The target is the GGDEF domain of SAV0746, an uncharacterized membrane protein from Staphylococcus aureus. Its binding site is a partly hydrophobic face of strands, bordered by helices bearing charged side chains.

Target sequence: QSIALLLIDIDGFKDVNDTYSHKSGDAVLKQMSQLLKNYVPNQFKIFRNGGEEFSVVIHNYSLDQSVKLAENIRSGVEKSSFHLPNKEVIKLSVSIGVGYLTDDDPKSQRKVFKDADDMVHVAKNQGRNKVMFNPI

Starting sequence of the 90-residue helical minibinder: DLYERLVEAVADPDKPEEAGRLLREFKEEHGSEIGKNLYYAMVIAAGLGDSEKLEKILDTKDEVRKEHPDWSKEEVLDELVDRLDELFSQ

Co-folded model of the target and the binder:
Amino acid sequence: QSIALLLIDIDGFKDVNDTYSHKSGDAVLKQMSQLLKNYVPNQFKIFRNGGEEFSVVIHNYSLDQSVKLAENIRSGVEKSSFHLPNKEVIKLSVSIGVGYLTDDDPKSQRKVFKDADDMVHVAKNQGRNKVMFNPI
Amino acid sequence: DLYERLVEAVADPDKPEEAGRLLREFKEEHGSEIGKNLYYAMVIAAGLGDSEKLEKILDTKDEVRKEHPDWSKEEVLDELVDRLDELFSQ
């Protein structure tokens, strides 16, 4: 058995609120939720962790399959347009960190979350708009 | 009790924003590290659809309280992090 956690953070979300409005930020979050539902297989649950962060819990995928799903999400967001209440259309991206755990590893759910969280920070520090994961 | 409210909010698919608000409040009161560790244990259990683990997450706080009635809230939460981590190691 395996567990993957995707942490998905919207790049530049504070700038959307600051430039356009909190209503615009809310519209982005609603549209992001719908985009995620389109890309994430329906057996996996999507969580809104607050602010600009979402998570997806994946079970019984390999690391490669989990990273591929994360990359499909990243690419799908990059290709999408977000429609604001003032009728403007903007482009956004996400930075995604992947945490992964299998049965043959010394196990801690803290490791899954810690890896995912660290990888989000790496993605942001390396230019955003990317999926990062620990290969091991 | 923020802990119990957070577990219930994470388990409720109809109010995704409530868990986020409670997580923010929890982190401000008890520290970001403890709050995130507890929250993501809940998220993983809920994401797996594991009703038994969600119920155990709720019960574990009461168990720690019974075993250590004189512990501070912070001491209880530190122990919860370790016990929930072990729960997912099984």

Every structure and binding outcome here is a computed estimate, and none has been measured.

Initially, binder helix 3 lies across target I3, L7, F47, N49 and F113, while binder D85 in helix 5 pairs with target R110. Each design is made from the best so far, the working design, and compared with it. Only improvements are carried forward.

Could P to Q at position 16 boost binding? Yes, the predicted gain is large. This helix 2 proline has no steady target contact, whereas glutamine rests against target K45. Its reach and hydrogen-bonding ability may suit the polar strand edge, or removing proline may help the helix. Q16 joins the working design.

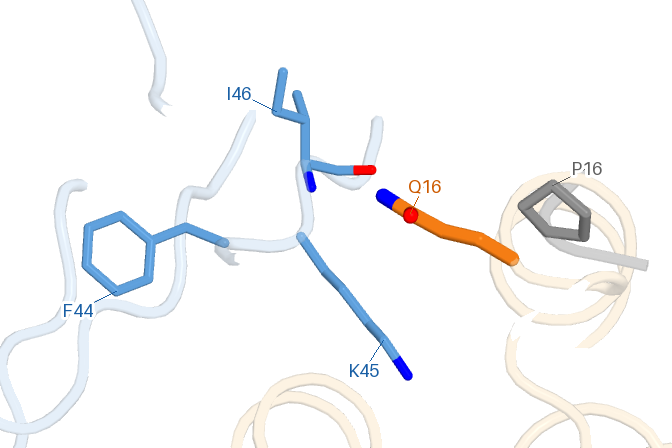
P to Q at position 16 near target F44, K45 and I46, with the old side chain overlaid in gray, the new one orange and target residues blue. Throughout, dashed lines are the polar contacts of just the one model drawn; the text goes by what most predictions agree on, which may be fewer bonds.

Gain, loss or no change from Y to F at position 40? Essentially no change is predicted. This helix 3 ring keeps target L7 and F113, loses its hydrogen bond to target E53 and adds contact with target N49, perhaps an even trade.

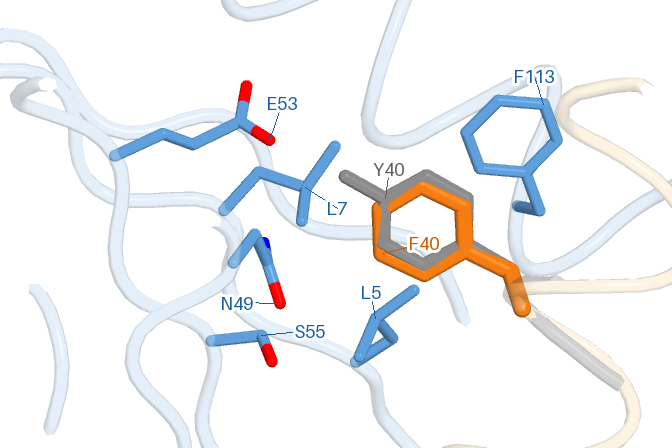
Y to F at position 40, with target L7, N49, E53 and F113.

True or false: N to Y at position 37 would outperform the working design? False, it is predicted to fall far short. The helix 3 asparagine only grazes target R110 and F113, and with tyrosine the binder cannot be placed reliably. There may be no room for a ring.

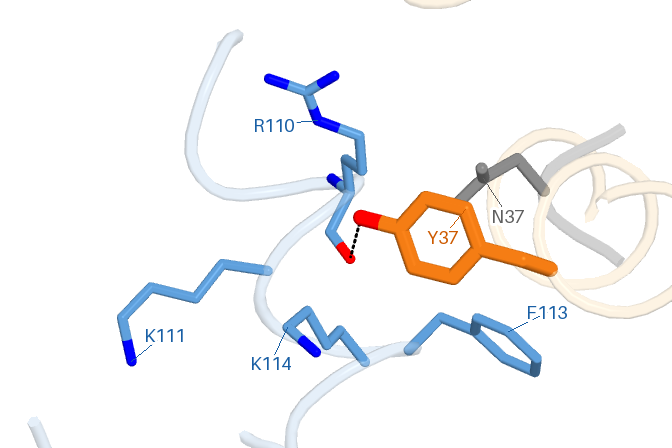
N to Y at position 37, with target R110, K111, F113 and K114.

Is it true that A to V at position 46 and D to E at position 85 would leave binding unaffected? Yes, predicted binding is about level. Either residue at 46 touches target F47. The binder shifts, and position 85 exchanges its salt bridge to target R110 for backbone hydrogen bonds with target V112, F113 and K114.

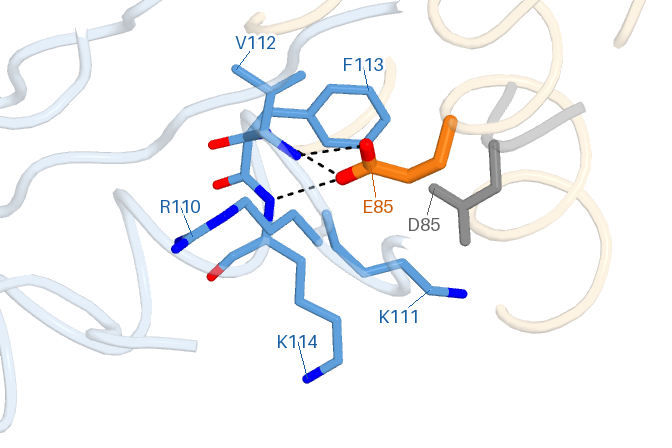
D to E at position 85, overlaid, with target R110 through K114.

How would you describe the impact of A to V at position 46 alone? Negative, in the prediction. This helix 3 position still meets target F47, but binder L23 loses that ring and binder Q16 leaves target K45. Branched valine may fit less comfortably, a cost that E85 perhaps offsets in the previous design.

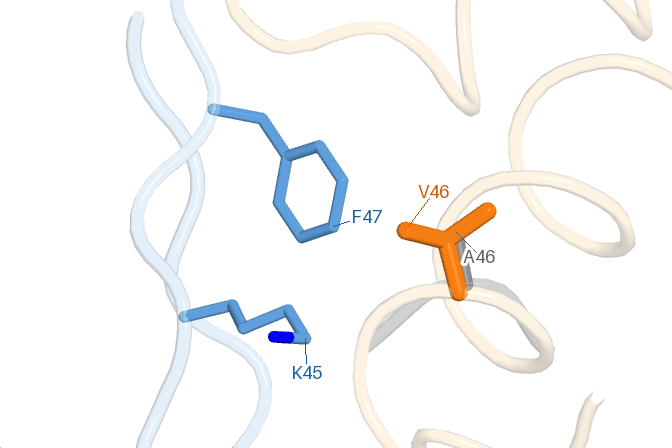
A to V at position 46, with target K45 and F47.

Do V to L at position 43 and L to Y at position 77 leave binding intact? No, they impair predicted binding. In helix 3, leucine keeps target F47 and reaches target S55, while binder K36 loses its salt bridge to target D117. Position 77 in helix 5 has no steady target contact either way. Either mutation could be responsible.

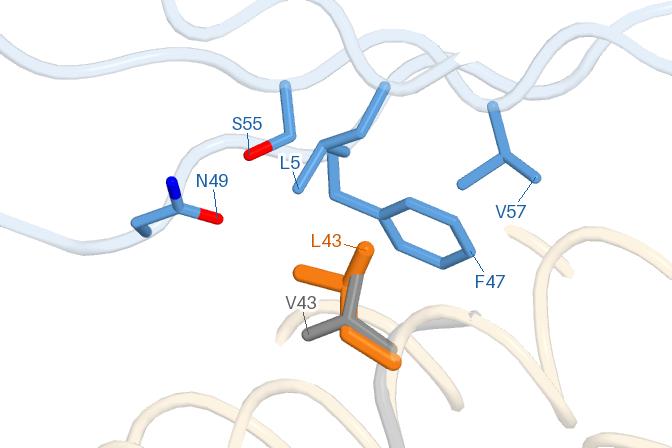
V to L at position 43, with target F47, S55 and V57.

Could Y to F at position 40 with V to I at position 43 boost binding? No, it is expected to stay level. The binder shifts, F40 adds target L5, and I43 reaches target V57 as well as F47. The extra hydrophobic contact may only balance losses such as the hydrogen bond to target E53.

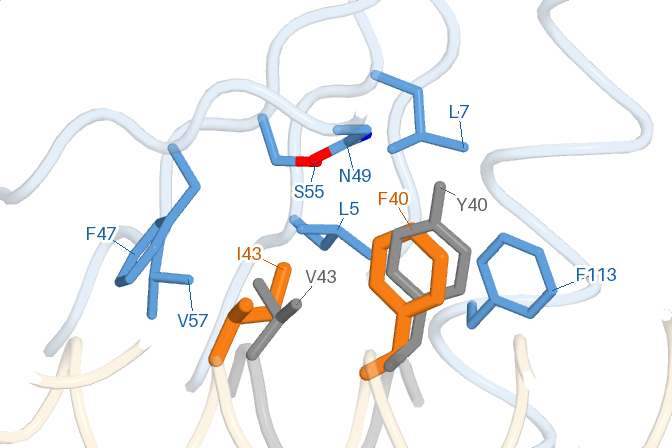
Y to F at position 40 and V to I at position 43, with target L5, L7, F47, V57 and F113.

Gain, loss or no change from Q to S at position 16 and D to E at position 78? A large predicted loss, leaving no dependable binding arrangement. Binder Q16 touches target K45, while D78 in helix 5 has no steady target partner. Serine may be too short, though the two effects are not separated.

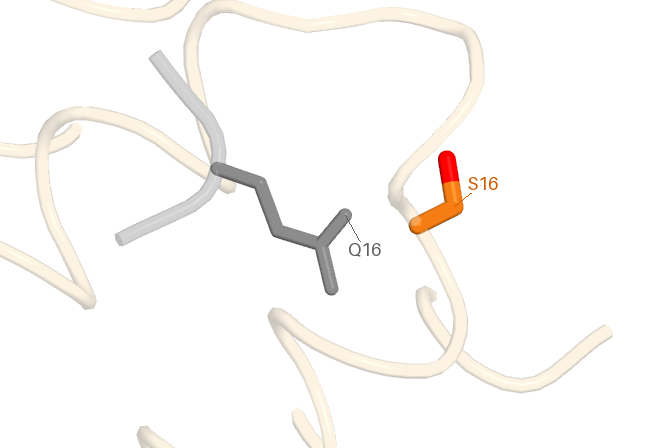
Q to S at position 16, overlaid, with no target residue near enough to draw.

True or false: Y to I at position 40 with D to W at position 85 would beat the working design? False, modelled binding is far worse and the binder's placement is uncertain. The ring against target L7 and F113 and the salt bridge to target R110 disappear together, and either loss could matter.

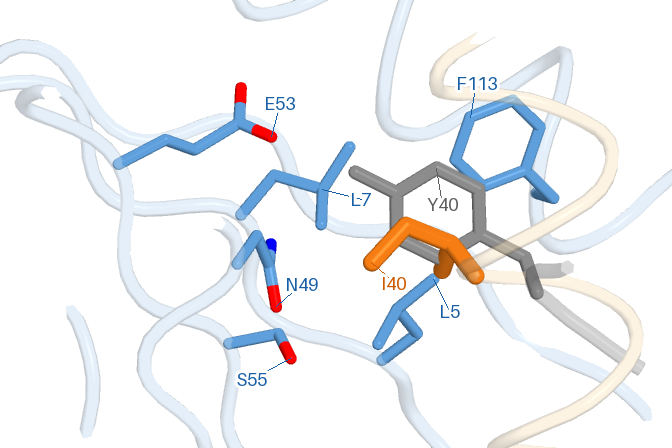
Y to I at position 40, with target L7, E53 and F113.

Is it true that V to F at position 43 would leave binding unaffected? No, predicted binding drops sharply. Valine sits against target F47, but phenylalanine yields no convincing complex, probably because it is too bulky for this spot.

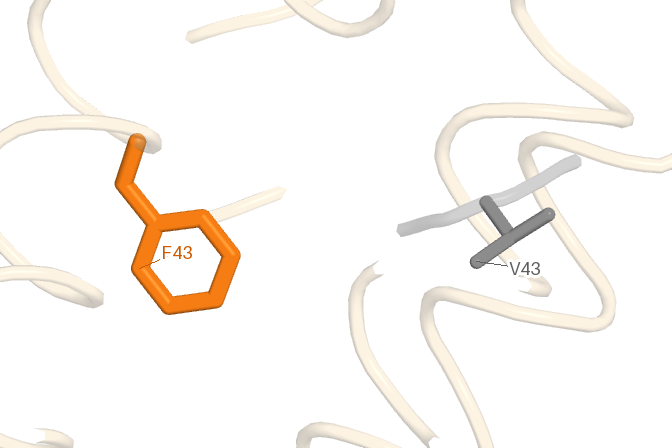
V to F at position 43, overlaid, with no target residue near enough to draw.

How would you describe the impact of Y to Q at position 39? Strongly negative, as computed. This helix 3 tyrosine both lies against target N49 and hydrogen-bonds to it. With glutamine the docking becomes uncertain, suggesting that a polar tip cannot replace the ring.

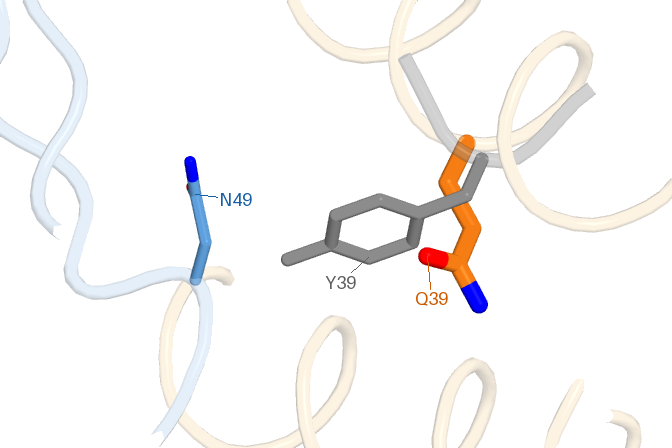
Y to Q at position 39, with target N49.

Do R to Q at position 24 and Y to F at position 40 leave binding intact? Yes, and they are predicted to improve it. R24 in helix 2 bonds to the backbone of target R48 but brings two positive charges together, whereas Q24 makes no steady contact. The binder shifts, F40 adds target L5 and N49, and Q16 bonds to the target R48 backbone. Since F40 alone ties, relief of repulsion plausibly helps, perhaps jointly with F40. Both mutations enter the working design.

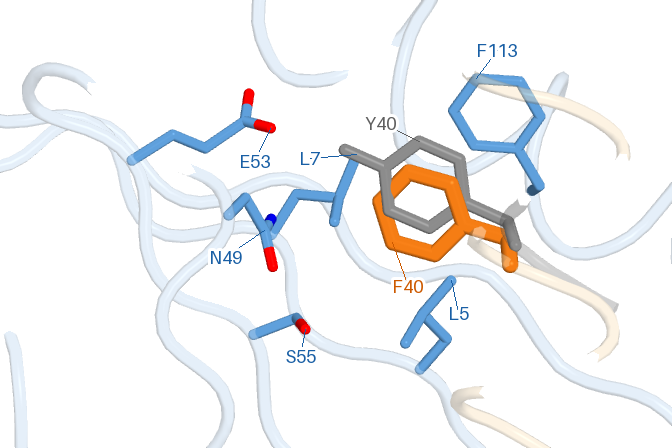
Y to F at position 40, with target L5, L7, N49 and F113.

Could Q to P at position 16 with F to Y at position 40 boost binding? No, a large reduction is expected. Tyrosine regains its bond to target E53, but proline loses target F47 and cannot donate glutamine's hydrogen bond to the target R48 backbone. The earlier gain from Q16 alone suggests that proline bears much of the cost.

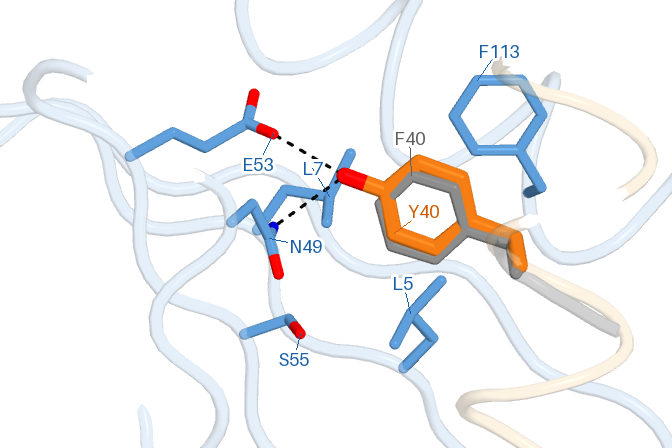
F to Y at position 40, with target L5, L7, N49, E53 and F113.

Gain, loss or no change from Y to F at position 39 and K to E at position 66? A predicted loss. The ring stays against target N49, but its hydrogen bonds to that residue and the target R48 backbone vanish. The missing hydroxyl is a plausible cause, although the charge reversal in helix 4, which makes no steady target contact, may contribute.

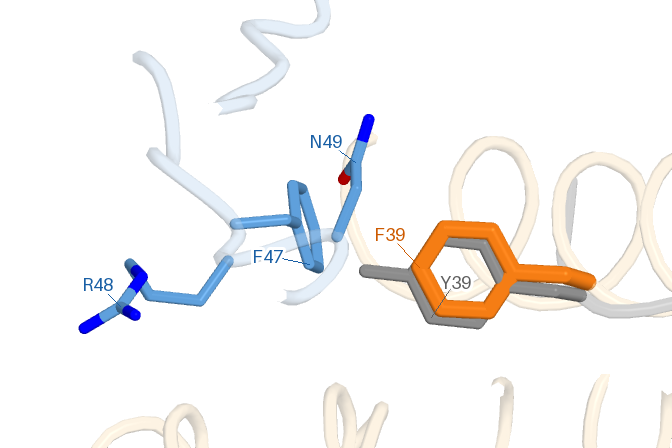
Y to F at position 39, with target F47, R48 and N49.

True or false: K to N at position 15 with L to F at position 23 would outperform the working design? True, according to the prediction. In helix 2, leucine only brushes target N49, while phenylalanine settles against it. Binder E17 and K36 gain salt bridges to target R48 and D117, and Q24 bonds to the target N49 backbone. The ring may fill a gap, though loop position 15 could help without touching the target. Both mutations are kept.

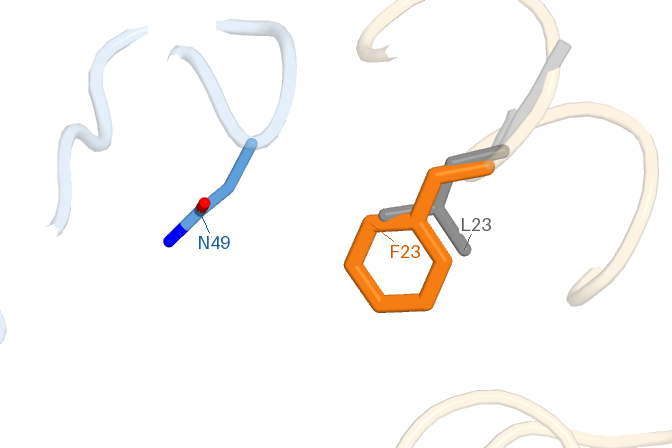
L to F at position 23, with target N49.

Is it true that Q to N at position 16 and F to T at position 88 would leave binding unaffected? Yes, little change is computed. Asparagine retains target F47 and R48 and adds a bond to the target I46 backbone, so a shorter amide seems adequate. In helix 5, threonine keeps the contact with target Q109 and bonds to its backbone.

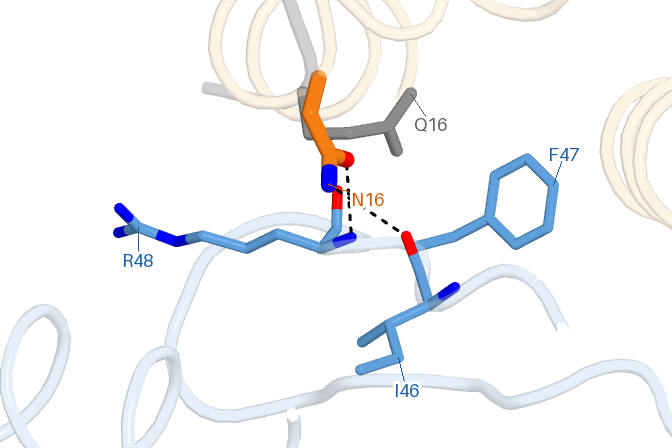
Q to N at position 16, with target I46, F47 and R48.

How would you describe the impact of S to A at position 32 with F to Y at position 40? Slightly negative, as modelled. Position 32 in helix 3 has no steady target contact either way. Tyrosine bonds to target N49 and E53 but leaves target L5, and binder D85 loses its salt bridge to target R110. These losses may just outweigh the new bonds.

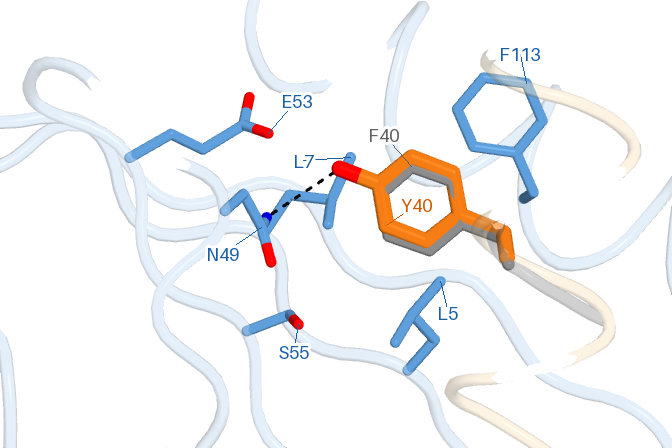
F to Y at position 40, with target L5, N49 and E53.

The best design overall carries N15, Q16, F23, Q24 and F40, and is predicted to bind far better than the start: DLYERLVEAVADPDNQEEAGRLFQEFKEEHGSEIGKNLYFAMVIAAGLGDSEKLEKILDTKDEVRKEHPDWSKEEVLDELVDRLDELFSQ

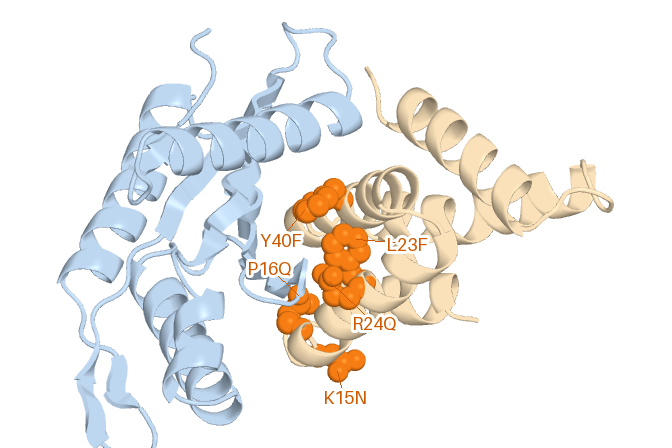
The final complex, with the target pale blue, the binder pale orange and side chains that differ from the start as orange spheres.

What does this target want from a binder? The predictions favor a hydrophobic center on helix 3: an aromatic ring at 40 against target L5, L7 and F113, with compact V43 and A46 against target F47. Along target R48 and N49, they favor an amide at binder position 16, tyrosine at 39 and, on evidence from paired mutations, phenylalanine at 23 and a neutral residue at 24. Opposite charges line the rim, where binder E17 meets target R48, binder K36 meets target D117, and binder D82 and D85 meet target R110. The predictions argue against proline at 16, large rings at 37 or 43, valine alone at 46, and giving up the tyrosine at 39.